# Shaping a nanobody against a DUF4253 domain

The target is a DUF4253 domain-containing protein from Flavobacteriales: MKNIITYLFFFLALISCEQTKKLNTDETKLIQEINLDQEIAEKIKGLSTGVFEVSKGNKDRDILFEDFQNLKNYSKNLPKAIKIKATAENASQIVKRFKQVLKDKKLIVYKSAENYGNQDDIITILQSDNKFEALIFEATNGVNYDIHTQLIIDRLKDWDSKYGIELDGVGGDFVSGEFKNKPTDIPKFTKEMYDFCPDIVEQGVGSIKGLENTLKESNQFFLWWD

The starting nanobody is: QLQLQESGPGLVKPSETLSLTCTVSGGSVNTFNQYWGWIRQPPGKGLEWIGHIFLGGTTKYNPSLENRVTISVDTSKNQFSLKLSSVTAADTAVYYCARGYMRLVPEGGFNYRGQGTLVTVSS

Structure prediction before any mutation:
């Protein structure tokens, strides 16, 4: 009897090594409003550095959308979303680990801000069954290149139909993700990518050939308009 | 959580090749929007940028060193390396491996570096 109880306690202690953190009252209300399971939320918080908060997306969304008939009223029925801070590496882990289980609950998870180690990144969980709604919610744009949110969505939908994509990061000026099936004509795709997003070369890799070599080595993509 | 650990010989003879390896843990060298590089600090002097490498092999080197420097990545070991050929006493320095991001300002800078390792060039 005594030895069995001691063994079970030691075994339970080993099982409980997974990092989780309890939610406060406000957080519990937030996750209930978006139908996020408490066990999943506690696991995400265990990888985080902060608390869940309401997210309203890009503060400039209404101004950015005012001339677009199909988008100008988006904020009048804003979908529910929450956000939490995490280190860059843990933020990437959260998105990768929880994407499918959250999708099964009509929740999409992505990095909404990258801060390059100067501050924590921000993870957003948005109540939607459409991964491209994240770009509307965040008002992702390259307006300094005359690339508005809908153009980015249209390009990503085209890539999704051709290659299959998963989105990992969606912010005000960037999108990152992965191809399920890489483009087969890499030189042609590289030119397409450069034409759409010059900054990945001009402020990034430094040459179109360099971008081509990066795309050969990776199933990832990164779009950014400075 | 991200850790960069330099390793390699601390003593190198003149005219030989200095060779260092950086082991990455808590992160991945196989990351599209990041680059990996080397800086050094000679005794009593400021930091000197050596170069960096993107996933896919594209490098950028300090023009003063570019004829002697090679940076490479081994994604299978989650490591990247520095080779500096034909060393002299002027190459004695603390060498740091480092990580940067494409969007980092100033461009080509690093947001994280290892503890550093002293390499002495001496007979």
């Amino acid at each position: 009897m005594k030895n069995i109880i001691t063994y079970l306690f030691f075994f339970l202690a080993l099982i409980s090594c997974e990092q989780t953190k309890k939610l406060n009252t406000d957080e519990t209300k937030l996750i209930q409003e978006i139908n996020l399971d408490q066990e999943i939320a506690e696991k995400i918080k265990g990888l985080s550095t902060g608390v869940f908060e309401v997210s309203k997306g890009n503060k400039d969304r209404d101004i950015l959308f005012e001339d677009f008939q199909n988008l100008k009223n988006y904020s009048k029925n804003l979908p529910k979303a929450i956000k939490i801070k995490a280190t860059a590496e843990n933020a990437s882990q959260i998105v990768k680990r929880f994407k499918q289980v959250l999708k099964d609950k009509k929740l999409i998870v992505y990095k909404s801000a990258e801060n390059y180690g100067n501050q924590d990144d921000i993870i957003t969980i948005l109540q939607s069954d459409n991964k491209f709604e994240a770009l509307i919610f965040e008002a992702t744009n390259g307006v300094n290149y005359d690339i508005h949110t809908q153009l980015i969505i249209d390009r990503l939908k085209d890539w999704d139909s051709k290659y299959g994509i998963e989105l990992d990061g969606v912010g005000g000026d960037f999108v990152s993700g992965e191809f399920k099936n890489k483009p087969t004509d890499i030189p042609k795709f590289t030119k397409e990518m450069y034409d759409f997003c010059p900054d990945i070369v001009e402020q990034g890799v430094g040459s179109i050939k360099g971008l081509e070599n990066t795309l050969k080595e990776s199933n990832q993509f990164f779009l950014w308009w400075d | 959580q991200l850790q960069l650990q330099e390793s390699g010989p601390g003593l190198v003879k003149p005219s030989e090749t200095l060779s260092l390896t950086c082991t990455v843990s808590g992160g991945s060298v196989n990351t599209f929007n990041q680059y990996w590089g080397w800086i050094r600090q000679p005794p009593g002097k400021g930091l000197e940028w050596i170069g960096h490498i993107f996933l896919g092999g594209t490098t950028k080197y300090n023009p003063s060193l570019e004829n002697r420097v090679t940076i490479s990545v081994d994604t299978s070991k989650n490591q990247f390396s520095l080779k500096l050929s034909s060393v002299t006493a002027a190459d004695t320095a603390v060498y740091y491996c480092a990580r940067g991001y494409m969007r980092l300002v100033p461009e080509g800078g690093f947001n994280y570096r290892g503890q550093g390792t002293l390499v002495t060039v001496s007979s």

The site combines a helical stretch of the target around G204 and T214, a strand carrying Q220, F222 and W224, and a loop bearing Y116. The nanobody's CDR1 sits against the strand, CDR2 lies along the helical stretch, and CDR3 reaches Y116. Numbering is sequential along each chain, and all mutations are in the binder. Every structure and binding outcome here comes from computational prediction rather than measurement.

## CDR3 beside the target's Y116

The binder's R103 forms a salt bridge with the target's D173, hydrogen-bonds to Y116 and lies against Y116, F174, F222 and W224. What does R103->I do?

The design is predicted to bind worse than the start, which remains the current lead. Isoleucine still touches Y116, F222 and W224, but losing F174 and the polar bonds probably costs more than its hydrophobic surface returns here.

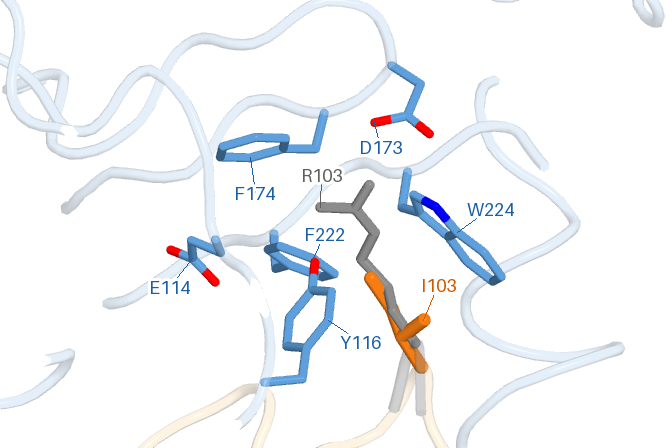
R103->I near the target's Y116, D173, F222 and W224, with the old side chain gray, the new one orange and target residues blue. Throughout, dashed lines are the polar contacts of just the one model drawn; some don't hold up in repeat predictions, and the text doesn't count them.

Next door, the binder's L104 rests on the target's Y116, while P106 has no lasting contact. How does L104->R/P106->E fare?

The pair is predicted to strengthen binding and becomes the current lead. R104 stays on Y116 and E106 finds no regular partner. Elsewhere, the binder's L2 and V105 gain contacts with the target's E89 and G204, respectively. CDR3 may settle differently, though neither mutation can be credited alone.

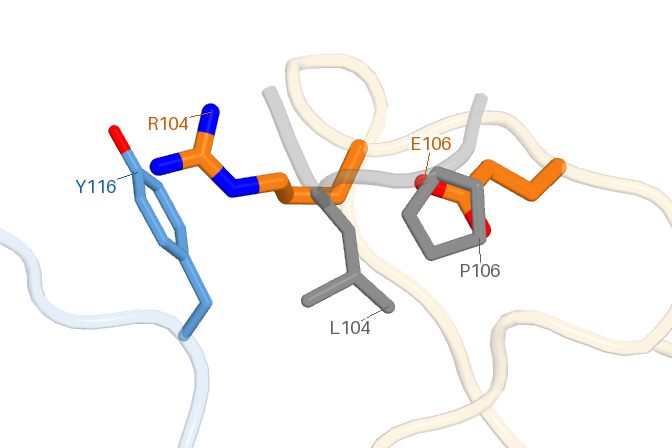
L104->R/P106->E, shown with the target's Y116.

## CDR2 and the aromatic contacts

G56 in CDR2 only grazes the target's N213, T214 and E217. What happens with G56->L?

Predicted binding is far worse, and the nanobody can no longer be placed reliably. Glycine may leave no room for a larger residue beside the helix, or it may allow a backbone turn that other residues resist.

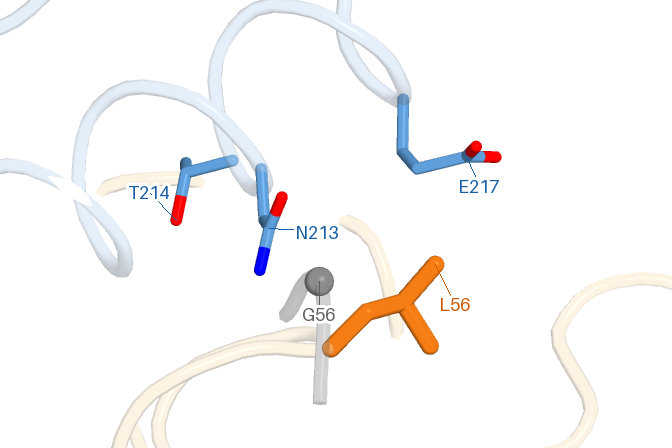
G56->L beside the target's N213, T214 and E217.

The binder's F54 covers the target's G204 and V205, and its N111 touches Y116 and G117. What comes of F54->M/N111->M?

These mutations are predicted to weaken binding. M54 keeps only V205, M111 merely brushes the target's N118, and the binder's V105 leaves G204. A flat ring may cover a glycine better than methionine does, but either mutation could be responsible.

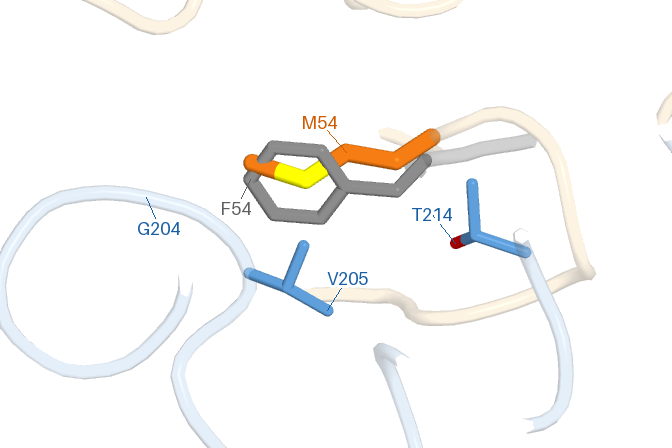
F54->M with the target's G204, V205 and T214.

The binder's F32 nestles among the target's T214, L215, Q220, F221 and F222. Its Y101 touches E114 and Y116, and R103 spans D173 and the nearby aromatics. What is the effect of F32->G/Y101->V/R103->H?

The combination is predicted to destabilize the complex greatly, leaving no trustworthy binding arrangement. Shrinking these side chains together probably removes too much packing, although their shares cannot be separated.

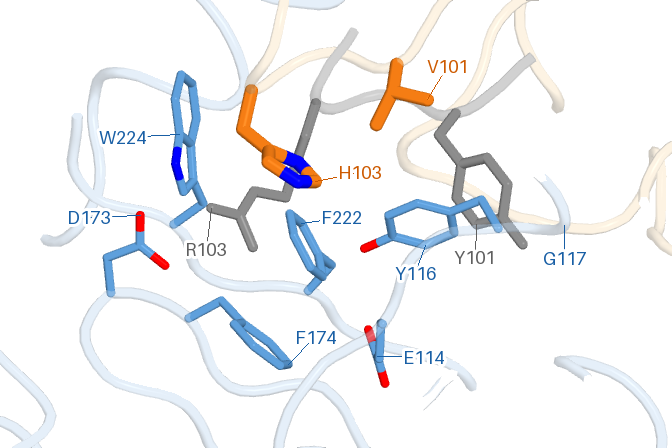
Y101->V/R103->H among the target's E114, Y116, D173, F222 and W224.

## The loops facing Y116 and Q220

In the current lead, N111 still lies against the target's Y116 and G117. How does N111->D compare?

It is predicted to bind better and is carried forward. Aspartate has nearly the shape of asparagine and touches the same residues, so the contacts do not explain the gain. The added negative charge may play a part.

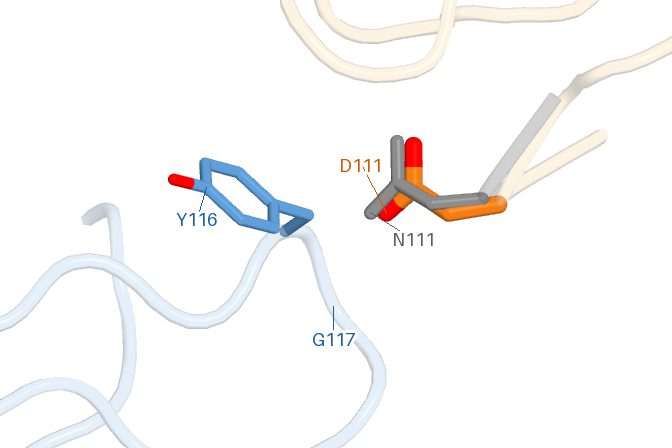
N111->D next to the target's Y116 and G117.

N30 in CDR1 makes a backbone hydrogen bond to the target's Q220. What follows from N30->Y?

Binding is predicted to weaken. Tyrosine keeps that bond, leans on the target's S218 and Q220, and hydrogen-bonds to N219. The binder's Y101 and R103 also reach E114, while its L55 loses E217. That loss may matter, but the contacts give no clear reason for the result.

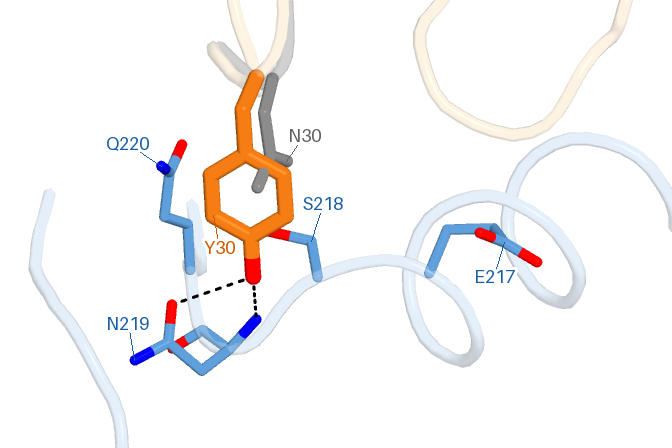
N30->Y alongside the target's E217, S218, N219 and Q220.

The binder's F32 now also reaches the target's I200 and has a backbone hydrogen bond to Q220, while G56 skims the helix at T214. What does F32->I/G56->S bring?

This design is predicted to bind far worse. I32 loses I200, L215 and the Q220 bond. S56 presses on G210, N213 and T214, and the neighboring binder residue L55 loses its hold on T214 and E217. An underfilled pocket and a displaced CDR2 are both plausible causes.

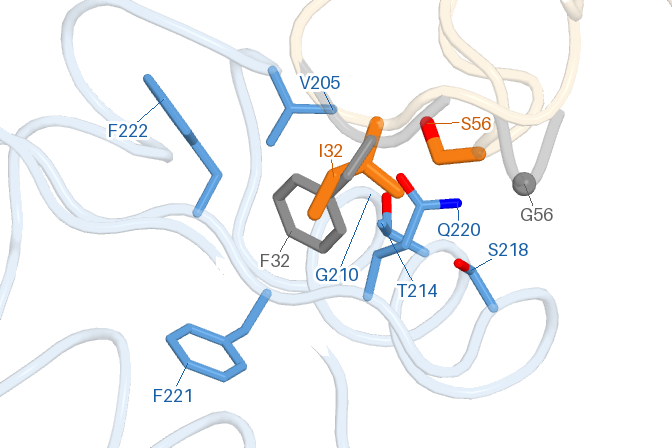
F32->I/G56->S with the target's G210, T214, Q220, F221 and F222.

Y101 in CDR3 rests against the target's Y116. How does the complex respond to Y101->H?

The mutation is predicted to destabilize it. Histidine keeps Y116 and hydrogen-bonds to the target's E114, but the binder's N33 loses its own bond to E114, and L55 loses its bond to T214. New contacts from the binder's N30, F32 and G56 apparently do not compensate.

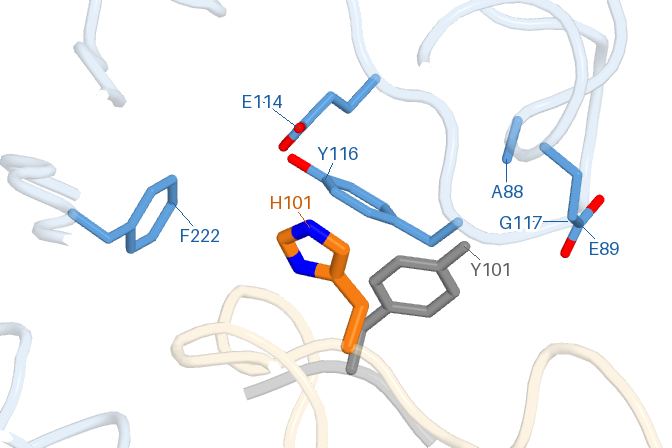
Y101->H near the target's E89, E114 and Y116.

Beside the pocket holding F32, the binder's N33 bonds to the target's E114 and touches F222, while G56 remains close to T214. Where does F32->W/N33->F/G56->T lead?

It is predicted to weaken binding sharply, and no dependable pose emerges. The larger rings may crowd the target's strand, and phenylalanine cannot supply asparagine's side-chain hydrogen bond. Replacing G56 could also be enough by itself.

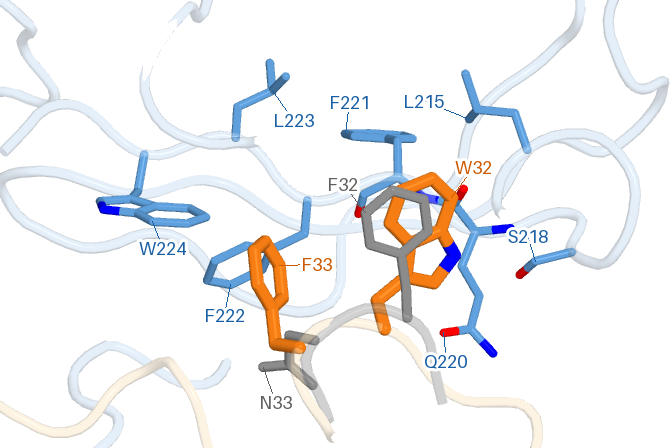
F32->W/N33->F laid onto the earlier design's pose, with the target's L215, Q220, F221 and F222.

## Around W224 and the helical stretch

The binder's M102 touches the target's G204, V205 and W224, R103 pairs with D173 beside the aromatics, and G56 lightly meets the helix. What does G56->Y/M102->Y/R103->Y do?

Much worse binding is predicted, with the nanobody's position left uncertain. The tyrosines may be too bulky for these spaces, and the result matches the other designs that replace G56.

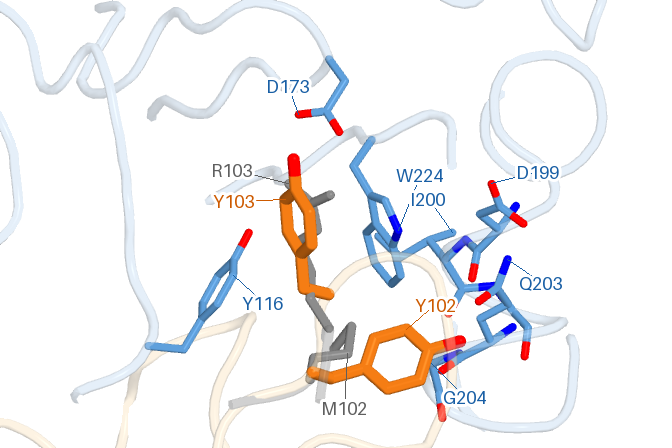
M102->Y/R103->Y laid onto the earlier design's pose, with the target's Y116, D173, I200, G204 and W224.

In the current lead, R103 retains its bonds to the target's Y116 and D173, E107 has no stable contact, and D111 touches Y116 and G117. How does R103->I/E107->P/D111->N turn out?

Together they are predicted to stabilize the complex, and this design becomes the current lead. I103 lies against Y116, F222 and W224, while the restored N111 only grazes the target. The binder's R104 leaves Y116 and now touches W224, forms a salt bridge with D226 and bonds backbone to backbone with Q203. Its F32 gains M193 and T58 gains G210 and N213, though M102 loses W224.

R103->I alone is predicted to weaken the starting design, so context seems to matter. Proline may shape CDR3 so that I103 and R104 fit together, but no design isolates this effect.

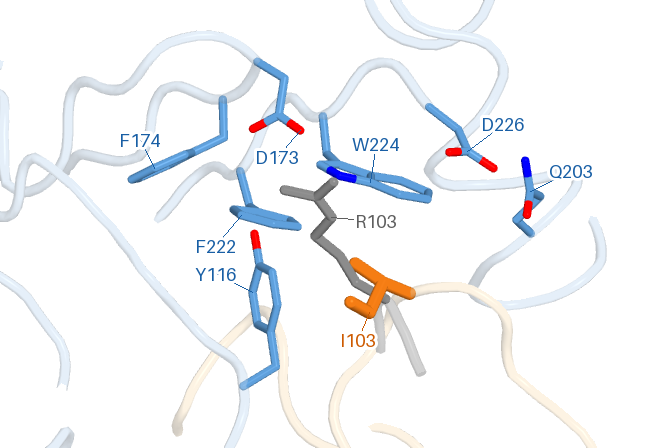
R103->I among the target's Y116, D173, F222, W224 and D226.

The binder's N33 bonds to the target's E114, L55 holds T214 through its backbone and touches E217, and T58 bonds to N213. What results from N33->D/L55->I/T58->V?

The complex is predicted to be far less stable. D33 puts a negative charge next to E114, I55 lacks the T214 bond, and V58 has no hydroxyl for N213. The binder's R104 also loses Q203 and W224. Charge repulsion and missing hydrogen bonds are both likely contributors.

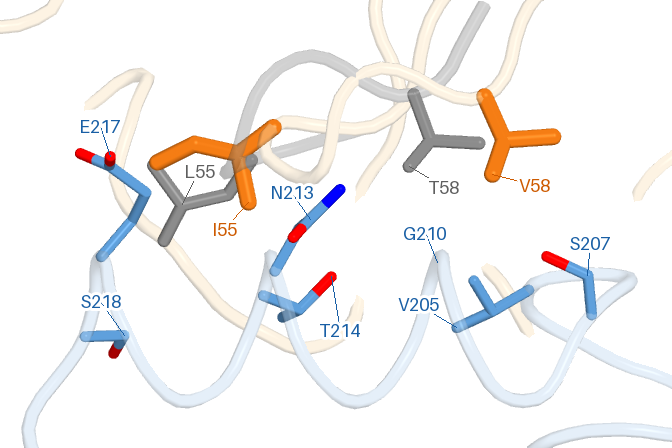
L55->I/T58->V facing the target's V205, G210, N213, T214 and E217.

The binder's F32 reaches the target's M193 and L215 within its pocket, and M102 lies on I200 and G204. What about F32->I/M102->Y?

The design is predicted to bind worse. I32 loses M193, L215, F222 and the backbone bond to Q220. Y102 hydrogen-bonds to the backbone of I200 and touches G204 and V205. Poorer filling of the pocket is a reasonable explanation, though F32->I is never tested alone.

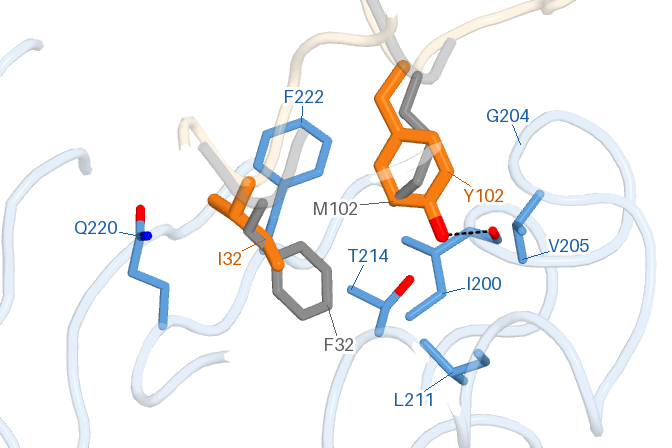
F32->I/M102->Y with the target's I200, G204, T214, Q220 and F222.

## The whole interface

The best design carries R103->I/L104->R/P106->E/E107->P and is predicted to bind far better than the start, with a confidently modelled interface: QLQLQESGPGLVKPSETLSLTCTVSGGSVNTFNQYWGWIRQPPGKGLEWIGHIFLGGTTKYNPSLENRVTISVDTSKNQFSLKLSSVTAADTAVYYCARGYMIRVEPGGFNYRGQGTLVTVSS

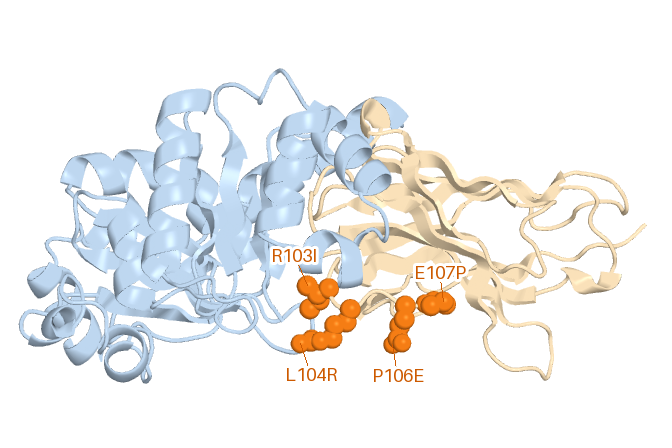
The final complex, with the target pale blue, the binder pale orange and side chains that differ from the start as orange spheres.

What does this target want from a binder?

In CDR1, the predictions favor phenylalanine at 32, filling the pocket lined by the target's M193, L215 and F222, and a neutral hydrogen-bonding residue at 33 beside E114. In CDR2, they favor F54 over the target's G204 and V205, L55 with its backbone bond to T214, glycine at 56, and a threonine hydroxyl at 58 for N213.

In CDR3, they favor keeping R99 paired with the target's E89, Y101 on Y116, and M102 on I200 and G204. Position 103 needs to cover the target's Y116, F222 and W224. Arginine is preferred there in the starting loop, while isoleucine is favored in a loop that also carries R104, E106 and P107, where R104 reaches the target's D226.

The predictions argue against replacing G56, resizing F32, placing an acid beside the target's E114, or using tyrosine at 30 or histidine at 101. Several of these preferences rest on combined mutations, so they are less certain for any single position.